# A nanobody against phosphoinositide-3-kinase regulatory subunit 4

A tryptophan near the end of the chain marked this site, alongside two leucine-bearing helices and several loops. The target was a sequence from Fluviicola phosphoinositide-3-kinase regulatory subunit 4, possibly a single domain. All structures here were computed, and every effect on binding is a prediction drawn from them.

Target: MTTHIQTIYTEDKTPFADTVNSWLEGLGFHVLPFQENDELTEKIDAVVIFHDNHNFDKRTAELRDLFEIHQAPIHKIDLSGTMNVALSHLSLFFDRTKCKDVLFIGSEGIKDHPKMDFFKEKWNL

Starting nanobody: QVQLQESGGGLVQAGGSLRLSCAASGRTFSTLTMGWFRQAPGKEREFVATVRFSVDITVYADFVKGRFTLSRDNAKNMVYLQMNSLKPEDTAVYYCGALVSLDGGHIFGGKRYWGQGTQVTVSS

Here is the predicted structure of the unmutated complex.
């Protein structure tokens, strides 16, 4: 199955974004900064949230709530689980939703989570 | 197995141009992406440009700023990087990278392969 993604957005100038941007670009995705505004919020047609056992910081929870109000599909990746399985499920989420413009977010606190090394290993920085 | 071979590196004056080539060979495989990465001495390998084959989307690093153009020849499993307006800070070993699916085209489940690299040196 093939994803339909055109652009992945990550929050500008965050430690989470610095980590996943290199990984996503290495996979061949077009990655752009997300700065919250009405046009871009309406353009985003799916959201992916990285968390550790349902722990969200205030900003991540605010973005989750924003996109829930806009009824965008939301997929959550729990870093307490198995990464290969989580990423396989992510691929199925994209195939099901056929999303084109996706927001990736994660709490600042997960930047030091041991599972974040998975993204460094997949992308030889 | 997939093998990647780079060519086209060399020494060039600032403002000059080079064209890098990368050939992929090996058993039948589904190439998901191919692209170029670079590593300067004492620095981490960094993304330059890739193309996603299924949707023909090309992505460039911000520092490229229109100076480099990635192109491909799907029939030959080749990609090319045309590098124009070269700067001394572009000096690095340039690696071809490919992401290959062995079982169904999932980009997040692909396997990464690297070439041996080609040196690009830009003198001021």
């Amino acid at each position: 199955m093939t994803t339909h993604i055109q652009t992945i957005y990550t929050e500008d100038k965050t430690p989470f974004a610095d980590t996943v941007n290199s990984w996503l670009e290495g996979l061949g995705f077009h990655v752009l900064p997300f700065q919250e505004n009405d046009e871009l919020t309406e353009k985003i047609d799916a959201v992916v949230i990285f968390h550790d056992n349902h722990n969200f910081d205030k900003r991540t929870a605010e973005l989750r709530d924003l996109f829930e109000i806009h009824q965008a599909p939301i997929h959550k990746i729990d870093l307490s689980g198995t990464m290969n399985v989580a990423l396989s499920h992510l691929s199925l989420f994209f195939d099901r939703t056929k999303c084109k413009d996706v927001l990736f977010i994660g709490s600042e606190g997960i930047k030091d989570h041991p599972k974040m090394d998975f993204f460094k290993e997949k992308w030889n920085l | 197995q997939v093998q990647l071979q780079e060519s086209g590196g060399g020494l060039v004056q600032a403002g000059g141009s080079l064209r890098l080539s990368c050939a992929a060979s090996g058993r039948t495989f589904s190439t998901l992406t191919m692209g170029w990465f670079r590593q300067a001495p004492g620095k981490e390998r960094e993304f330059v440009a890739t193309v996603r084959f299924s949707v023909d989307i090309t992505v460039y690093a911000d520092f490229v700023k229109g100076r480099f153009t990635l192109s491909r020849d799907n029939a030959k499993n080749m990609v090319y990087l045309q590098m124009n307006s070269l700067k001394p800070e572009d000096t690095a070993v340039y690696y071809c990278g490919a992401l290959v699916s062995l079982d169904g085209g999932h980009i997040f489940g692909g396997k990464r392969y690297w070439g041996q690299g080609t040196q690009v040196t830009v003198s001021s």

Numbering runs sequentially along each chain, without an antibody scheme. The nanobody began with framework Phe37 and Trp114 against that tryptophan, the target's Trp123, while its CDR2 and CDR3 loops reached neighboring surfaces. Each mutant was compared with the parent sequence, meaning the best design up to then.

## CDR2 and CDR3 around the target's Phe29

Ile57Asn/Val59Leu/Ile107Met came out behind in the prediction. In CDR2, Ile57 had grazed the target's Ile5 and Gln6, and Val59 had touched its His30; CDR3's Ile107 had met target Phe29. The mutant could not be placed reliably, leaving the cause open.

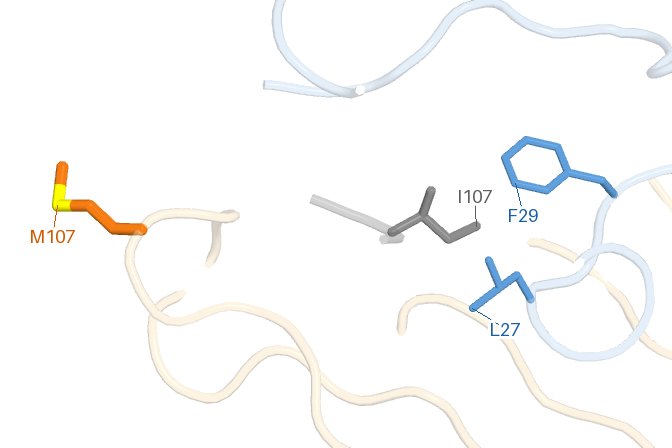
Ile107Met, overlaid on the parent pose near target Leu27 and Phe29, with the old side chain gray, the new orange and the target blue. In every panel, a dashed line is a polar contact in that particular model; the text goes by what most predictions agree on, which may be fewer bonds.

Gly105Ile/Phe108Asp, both in CDR3, was predicted to weaken binding, and gave no dependable pose. Gly105 had only brushed target Met1, but Phe108 had nestled among the target's Trp23, Leu27, Phe29, Leu90 and Phe94. Burying a charge in such an oily pocket was probably costly.

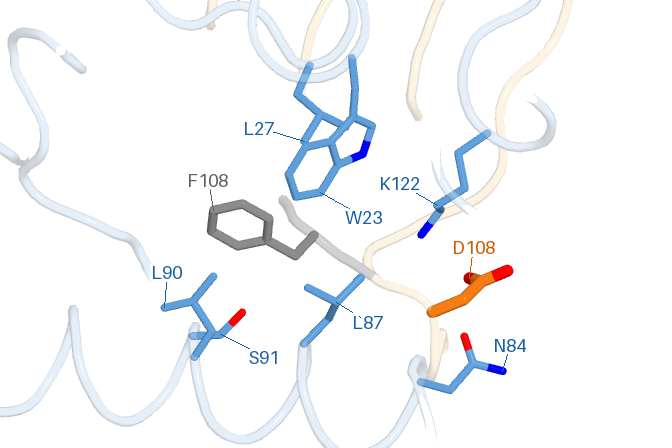
Phe108Asp, overlaid on the parent pose near target Trp23, Leu27 and Leu90.

## The target's Gly26 and Leu27

With Phe29Ser/Phe53Leu/Arg112Tyr, predicted affinity rose sharply, and this became the parent sequence. Binder positions 29 (CDR1) and 53 (CDR2) made no lasting contact either way. CDR3's Tyr112 kept the arginine's hydrogen bond to the target's Gly26 backbone and added packing on Gly26 and Trp123, so the ring plausibly contributed. The binder's Thr33 also gained a hold on target Leu27.

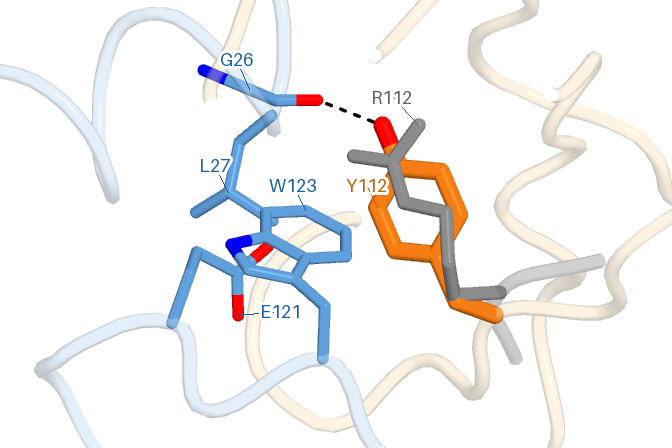
Arg112Tyr beside target Gly26, Leu27 and Trp123.

For Ser54Asn/Leu99Phe, the predicted effect was strongly negative, with no trustworthy pose. CDR2's Ser54 had lacked a regular partner, whereas CDR3's Leu99 had rested on target Leu27, where a rigid ring may have fitted poorly.

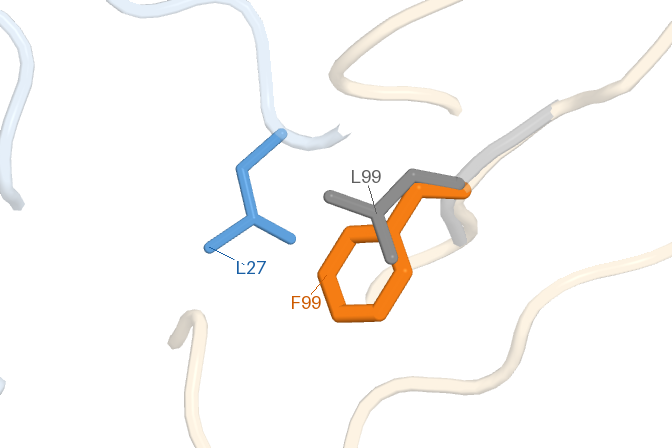
Leu99Phe, overlaid on the parent pose beside target Leu27.

Thr33Val/Ser54Glu/Gly105Leu/Gly109Leu came out far ahead in the prediction and was carried forward. CDR1's Val33 gave up threonine's hydrogen bond to the target's Leu27 backbone but still packed there. Glu54 reached target Met1, and Leu105 grazed target Thr2. In CDR3, Leu109 gave a previously idle position a nonpolar grip on the target's Leu87 and Ser88. The added packing may have outweighed the lost bond.

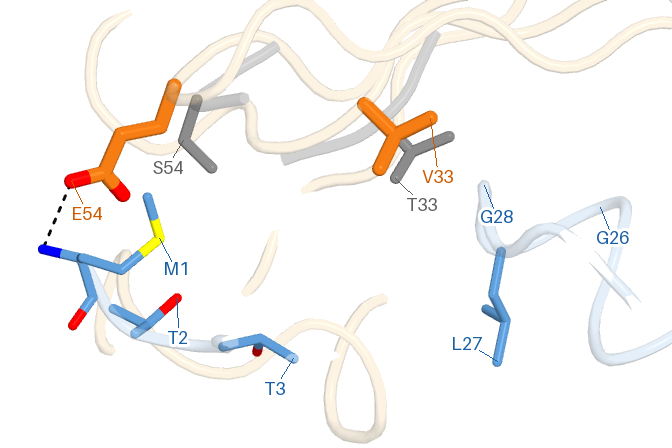
Thr33Val and Ser54Glu near target Met1, Thr2 and Leu27.

## The pocket between the helices

Ile57Val/Gly104Tyr/Phe108Val/Tyr112Ser was predicted to be very harmful and yielded no reliable pose. Ile57 and CDR3's Gly104 had made little or no contact. Shrinking both aromatics probably mattered more, since valine could not fill Phe108's pocket and serine lacked Tyr112's reach toward target Gly26.

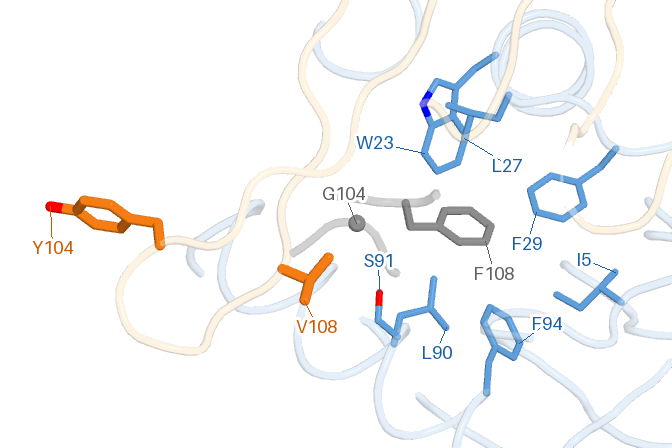
Phe108Val and Gly104Tyr, overlaid on the parent pose near target Ile5, Trp23 and Phe94.

After the CDR3 mutations Leu99Tyr/His106Leu/Phe108Leu/Leu109Ile, predicted affinity fell steeply. Tyr99 and Ile109 kept their predecessors' partners, but Leu106 could not make histidine's hydrogen bond to target Asp95. Leu108 lost the target's Leu24, Leu27, Phe29 and Phe104, suggesting that it filled the pocket less fully.

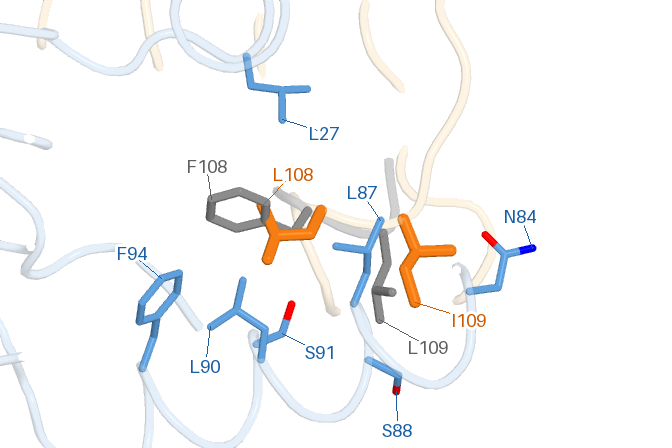
Phe108Leu and Leu109Ile near target Leu27, Leu87, Leu90 and Phe94.

## The edges of the interface

Asp56Gly/Leu102Glu was predicted to be helpful and became the parent sequence. Neither position, in CDR2 and CDR3 respectively, held a steady contact before or after. Elsewhere, framework Glu44 gained a salt bridge with target Lys120, and the binder's Phe37 traded target Trp123 for Leu125. Any benefit seemed indirect, and the contacts did not explain it.

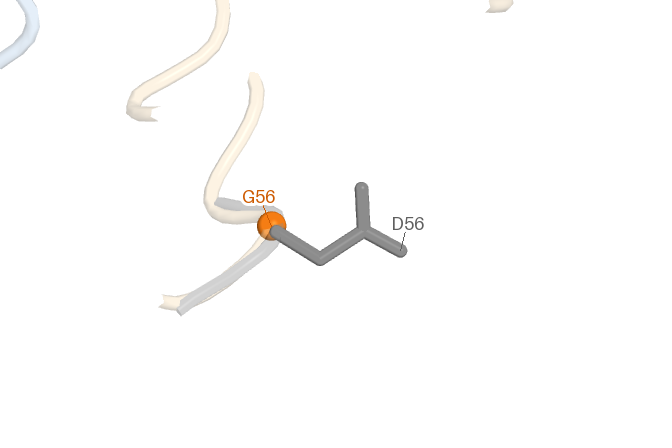
Asp56Gly, with no target residue close enough to draw.

His106Tyr/Ile107Tyr came out far behind in the prediction. Tyr106 spread over the target's Ser88, Ser91 and Leu92 but lost the bond to Asp95. Tyr107 retained target Leu27 and Phe29 and even added hydrogen bonds. However, the Glu44 salt bridge vanished and Val33 left target Leu27, so the larger rings may have unsettled the wider fit.

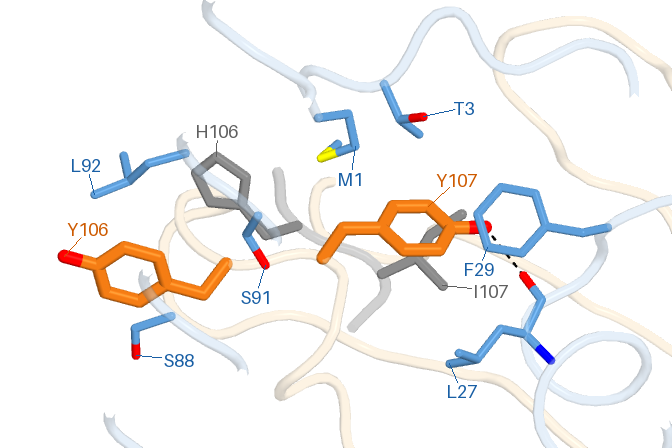
Ile107Tyr and His106Tyr near target Leu27, Phe29, Ser91 and Leu92.

## The target's C-terminal tail

His106Phe/Tyr112Arg was predicted to weaken binding greatly. Phe106 packed on the target's Met1, Ser91 and Leu92 but could not bond to Asp95. Tyr112 had hydrogen-bonded to target Gly26 and, through its own backbone, to Trp123 and Asn124. Arginine kept only packing on Trp123, and the Glu44 salt bridge disappeared too.

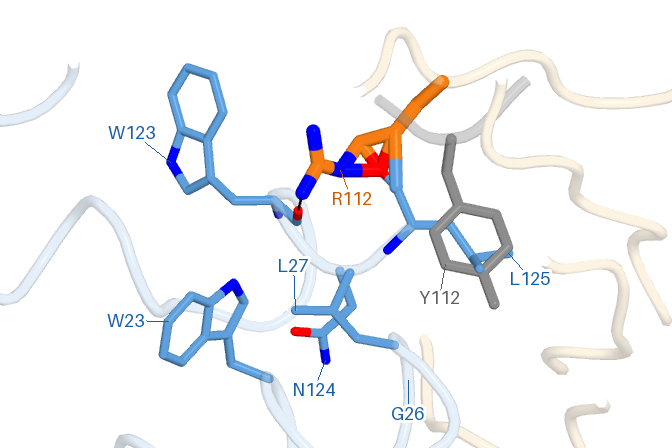
Tyr112Arg beside target Gly26, Trp123, Asn124 and Leu125.

The mutant Thr50Arg/Val55Ala/His106Phe/Tyr112His had a strongly negative predicted effect and no credible pose. In CDR2, Val55 had merely skimmed target Thr3, but Thr50 had bonded to the target's Glu25 backbone, where arginine may have been too long. The polar contacts of His106 and Tyr112 were also at risk.

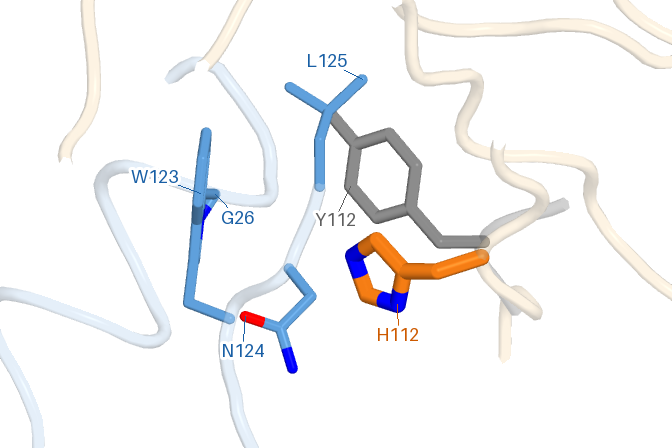
Tyr112His near target Gly26, Trp123 and Asn124.

## The pocket and the target's N-terminal loop

With Ile57Ser/Leu99Val/Leu105Ser/Phe108Leu, predicted affinity dropped a long way. Ser57 remained marginal, Val99 still met target Leu27, and Ser105 lost a faint touch on the target's N-terminus. Leu108 again missed the target's Leu24, Leu27, Phe29 and Phe104, a likely cost. Binder Arg52 also lost its bond to target Ile5, and Glu44 its salt bridge.

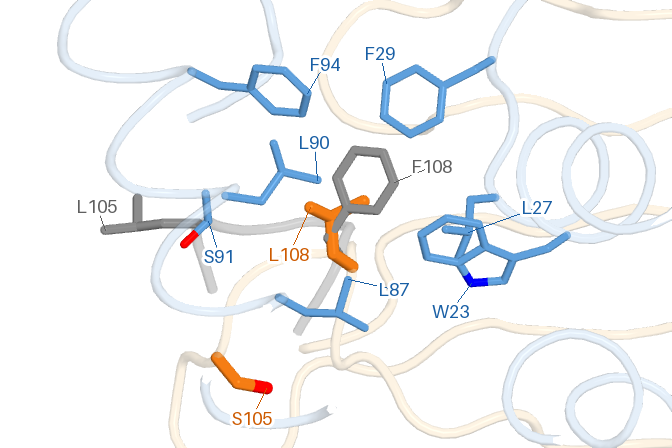
Phe108Leu and Leu105Ser near target Trp23, Leu27, Phe29 and Phe94.

Val33Ile/Arg52His/Val55Asn was predicted to be highly harmful, and its placement was uncertain. Val33 had sat on target Leu27, with Val55 at the periphery. CDR2's Arg52 had hydrogen-bonded to the target's backbone at Thr2, Ile5 and Gly28, a span that the shorter histidine probably could not cover.

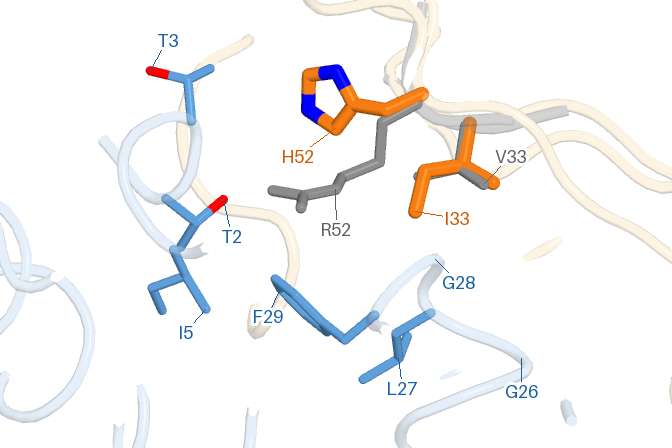
Arg52His and Val33Ile, overlaid on the parent pose near target Thr2, Ile5, Leu27 and Gly28.

Thr50Tyr/Val55Ser/Val59Ser/Phe108Tyr finished well behind in the prediction, without a convincing pose. Beyond the peripheral Val55, the mutations removed Thr50's small hydrogen-bonding side chain and the nonpolar surface that Val59 had laid on target Glu25, Phe29 and His30. Tyr108's hydroxyl may also have suited the hydrophobic pocket poorly.

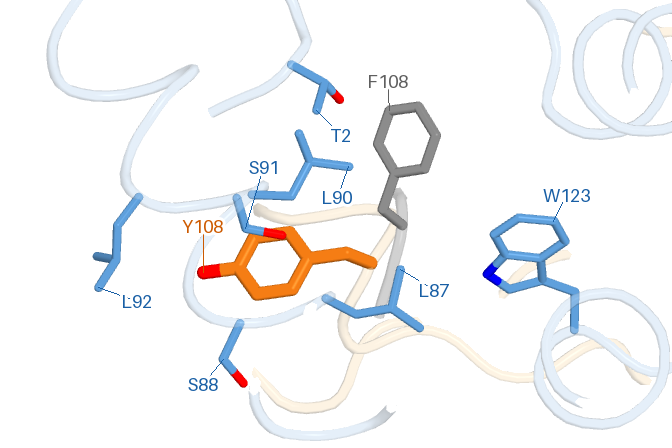
Phe108Tyr, overlaid on the parent pose near target Thr2, Leu90 and Trp123.

The predicted effect of Phe108Lys/Lys111Arg/Tyr112Gln was heavily negative, and no pose was reliable. CDR3's Lys111 had leaned on target Asn124, and arginine preserved its charge. Likelier culprits were a charge in Phe108's pocket and the loss of Tyr112's ring against the target's tail.

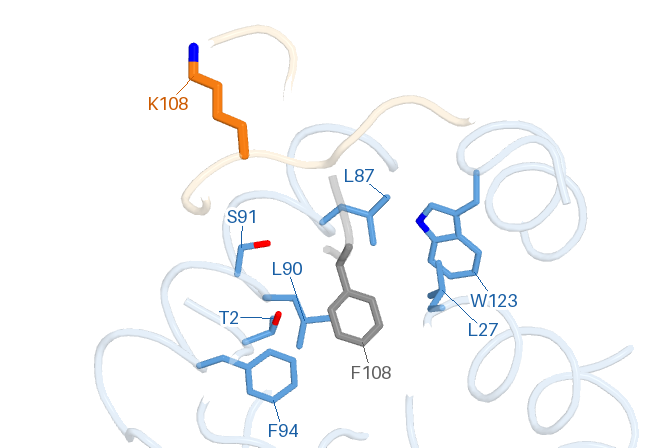
Phe108Lys, overlaid on the parent pose near target Leu27, Leu90 and Phe94.

## Around the rim of the site

Arg52Asn/Val59Ile/Leu109Ser/Tyr112Phe was predicted to weaken binding severely, leaving no clear pose. Val59Ile was conservative, but asparagine lacked Arg52's reach and serine lacked Leu109's bulk against target Leu87. Phe112 dropped the hydroxyl that had presumably bonded to target Gly26. These possible costs could not be separated.

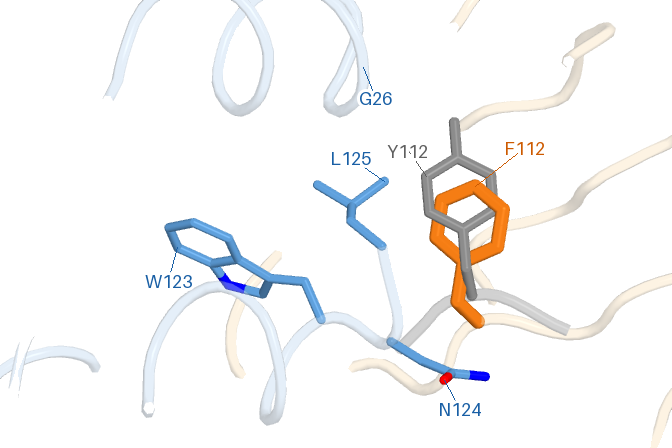
Tyr112Phe, overlaid on the parent pose near target Gly26, Trp123 and Leu125.

For Val33Asp/Glu54Tyr/Ile57Arg, predicted affinity fell sharply, and the complex could not be modeled with confidence. Glu54 had rested on target Thr3, and Ile57 had hardly made contact. Asp33 would have put a charge against the target's nonpolar Leu27, a plausible mismatch.

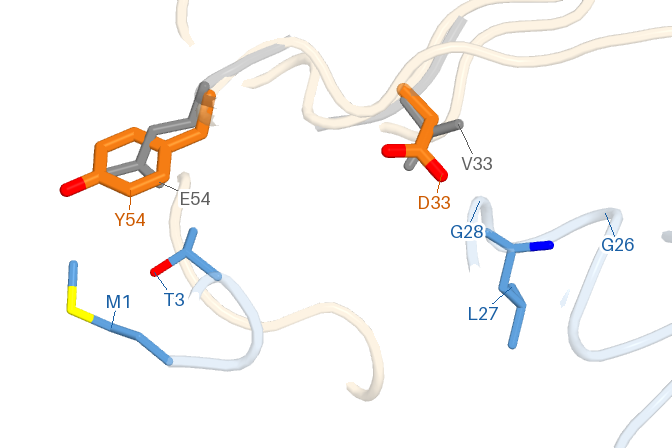
Val33Asp and Glu54Tyr, overlaid on the parent pose near target Thr3 and Leu27.

Ile57Tyr/Thr58Val/Ile107Leu/Gly110Tyr came out far behind in the prediction, also lacking a dependable pose. CDR2's Ile57 and Thr58 had brushed target His30, while Ile107 had packed on target Leu27 and Phe29. CDR3's Gly110 had lain beside target Lys122 and Trp123, perhaps with no room for a ring.

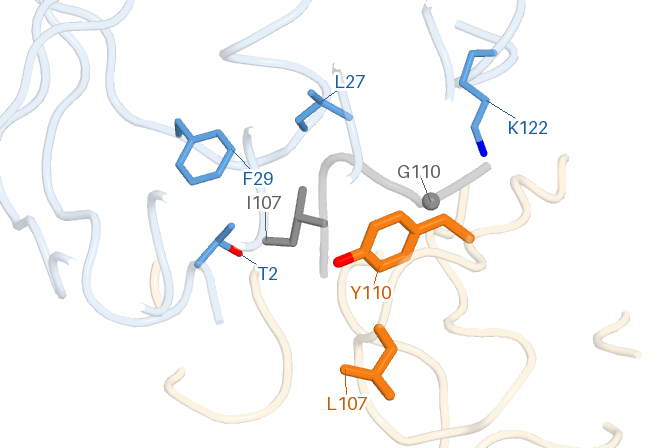
Gly110Tyr and Ile107Leu, overlaid on the parent pose near target Leu27, Phe29 and Lys122.

## What the target wants

The best design combined Phe29Ser/Phe53Leu/Arg112Tyr, Thr33Val/Ser54Glu/Gly105Leu/Gly109Leu and Asp56Gly/Leu102Glu. It came out far ahead of the start in the prediction, with a confidently modeled interface.

Final nanobody: QVQLQESGGGLVQAGGSLRLSCAASGRTSSTLVMGWFRQAPGKEREFVATVRLEVGITVYADFVKGRFTLSRDNAKNMVYLQMNSLKPEDTAVYYCGALVSEDGLHIFLGKYYWGQGTQVTVSS

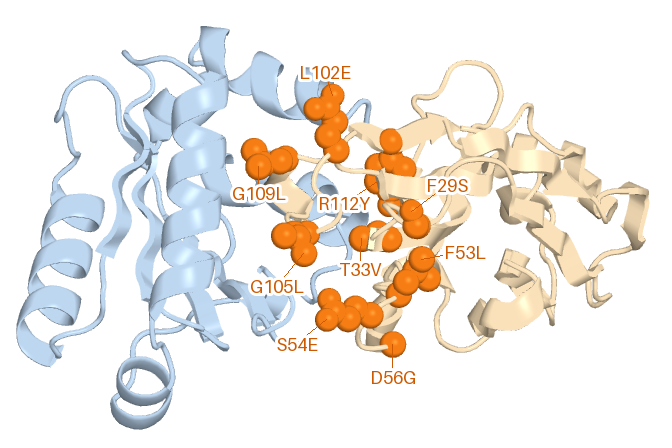
The final complex, with the target pale blue, the binder pale orange and side chains that differ from the start as orange spheres.

No mutation was tested alone, so preferences at single positions remain inferences. The predictions favored phenylalanine at binder position 108 to fill the hydrophobic pocket, and tyrosine at 112 to link the target's Gly26 to its tail. Around these, they favored aliphatic side chains: Val33, Leu99 and Ile107 on target Leu27, Val59 on target Phe29 and His30, and Leu109 on target Leu87.

The favored polar anchors were the binder's long Arg52 and small Thr50 against target backbone, His106 at target Asp95, and Glu44 at target Lys120. The predictions argued against charges at binder positions 33 and 108, rings at 99 and 107, smaller or more polar residues at 108, and trading the hydrogen bonds of Arg52, His106 or Tyr112 for packing alone.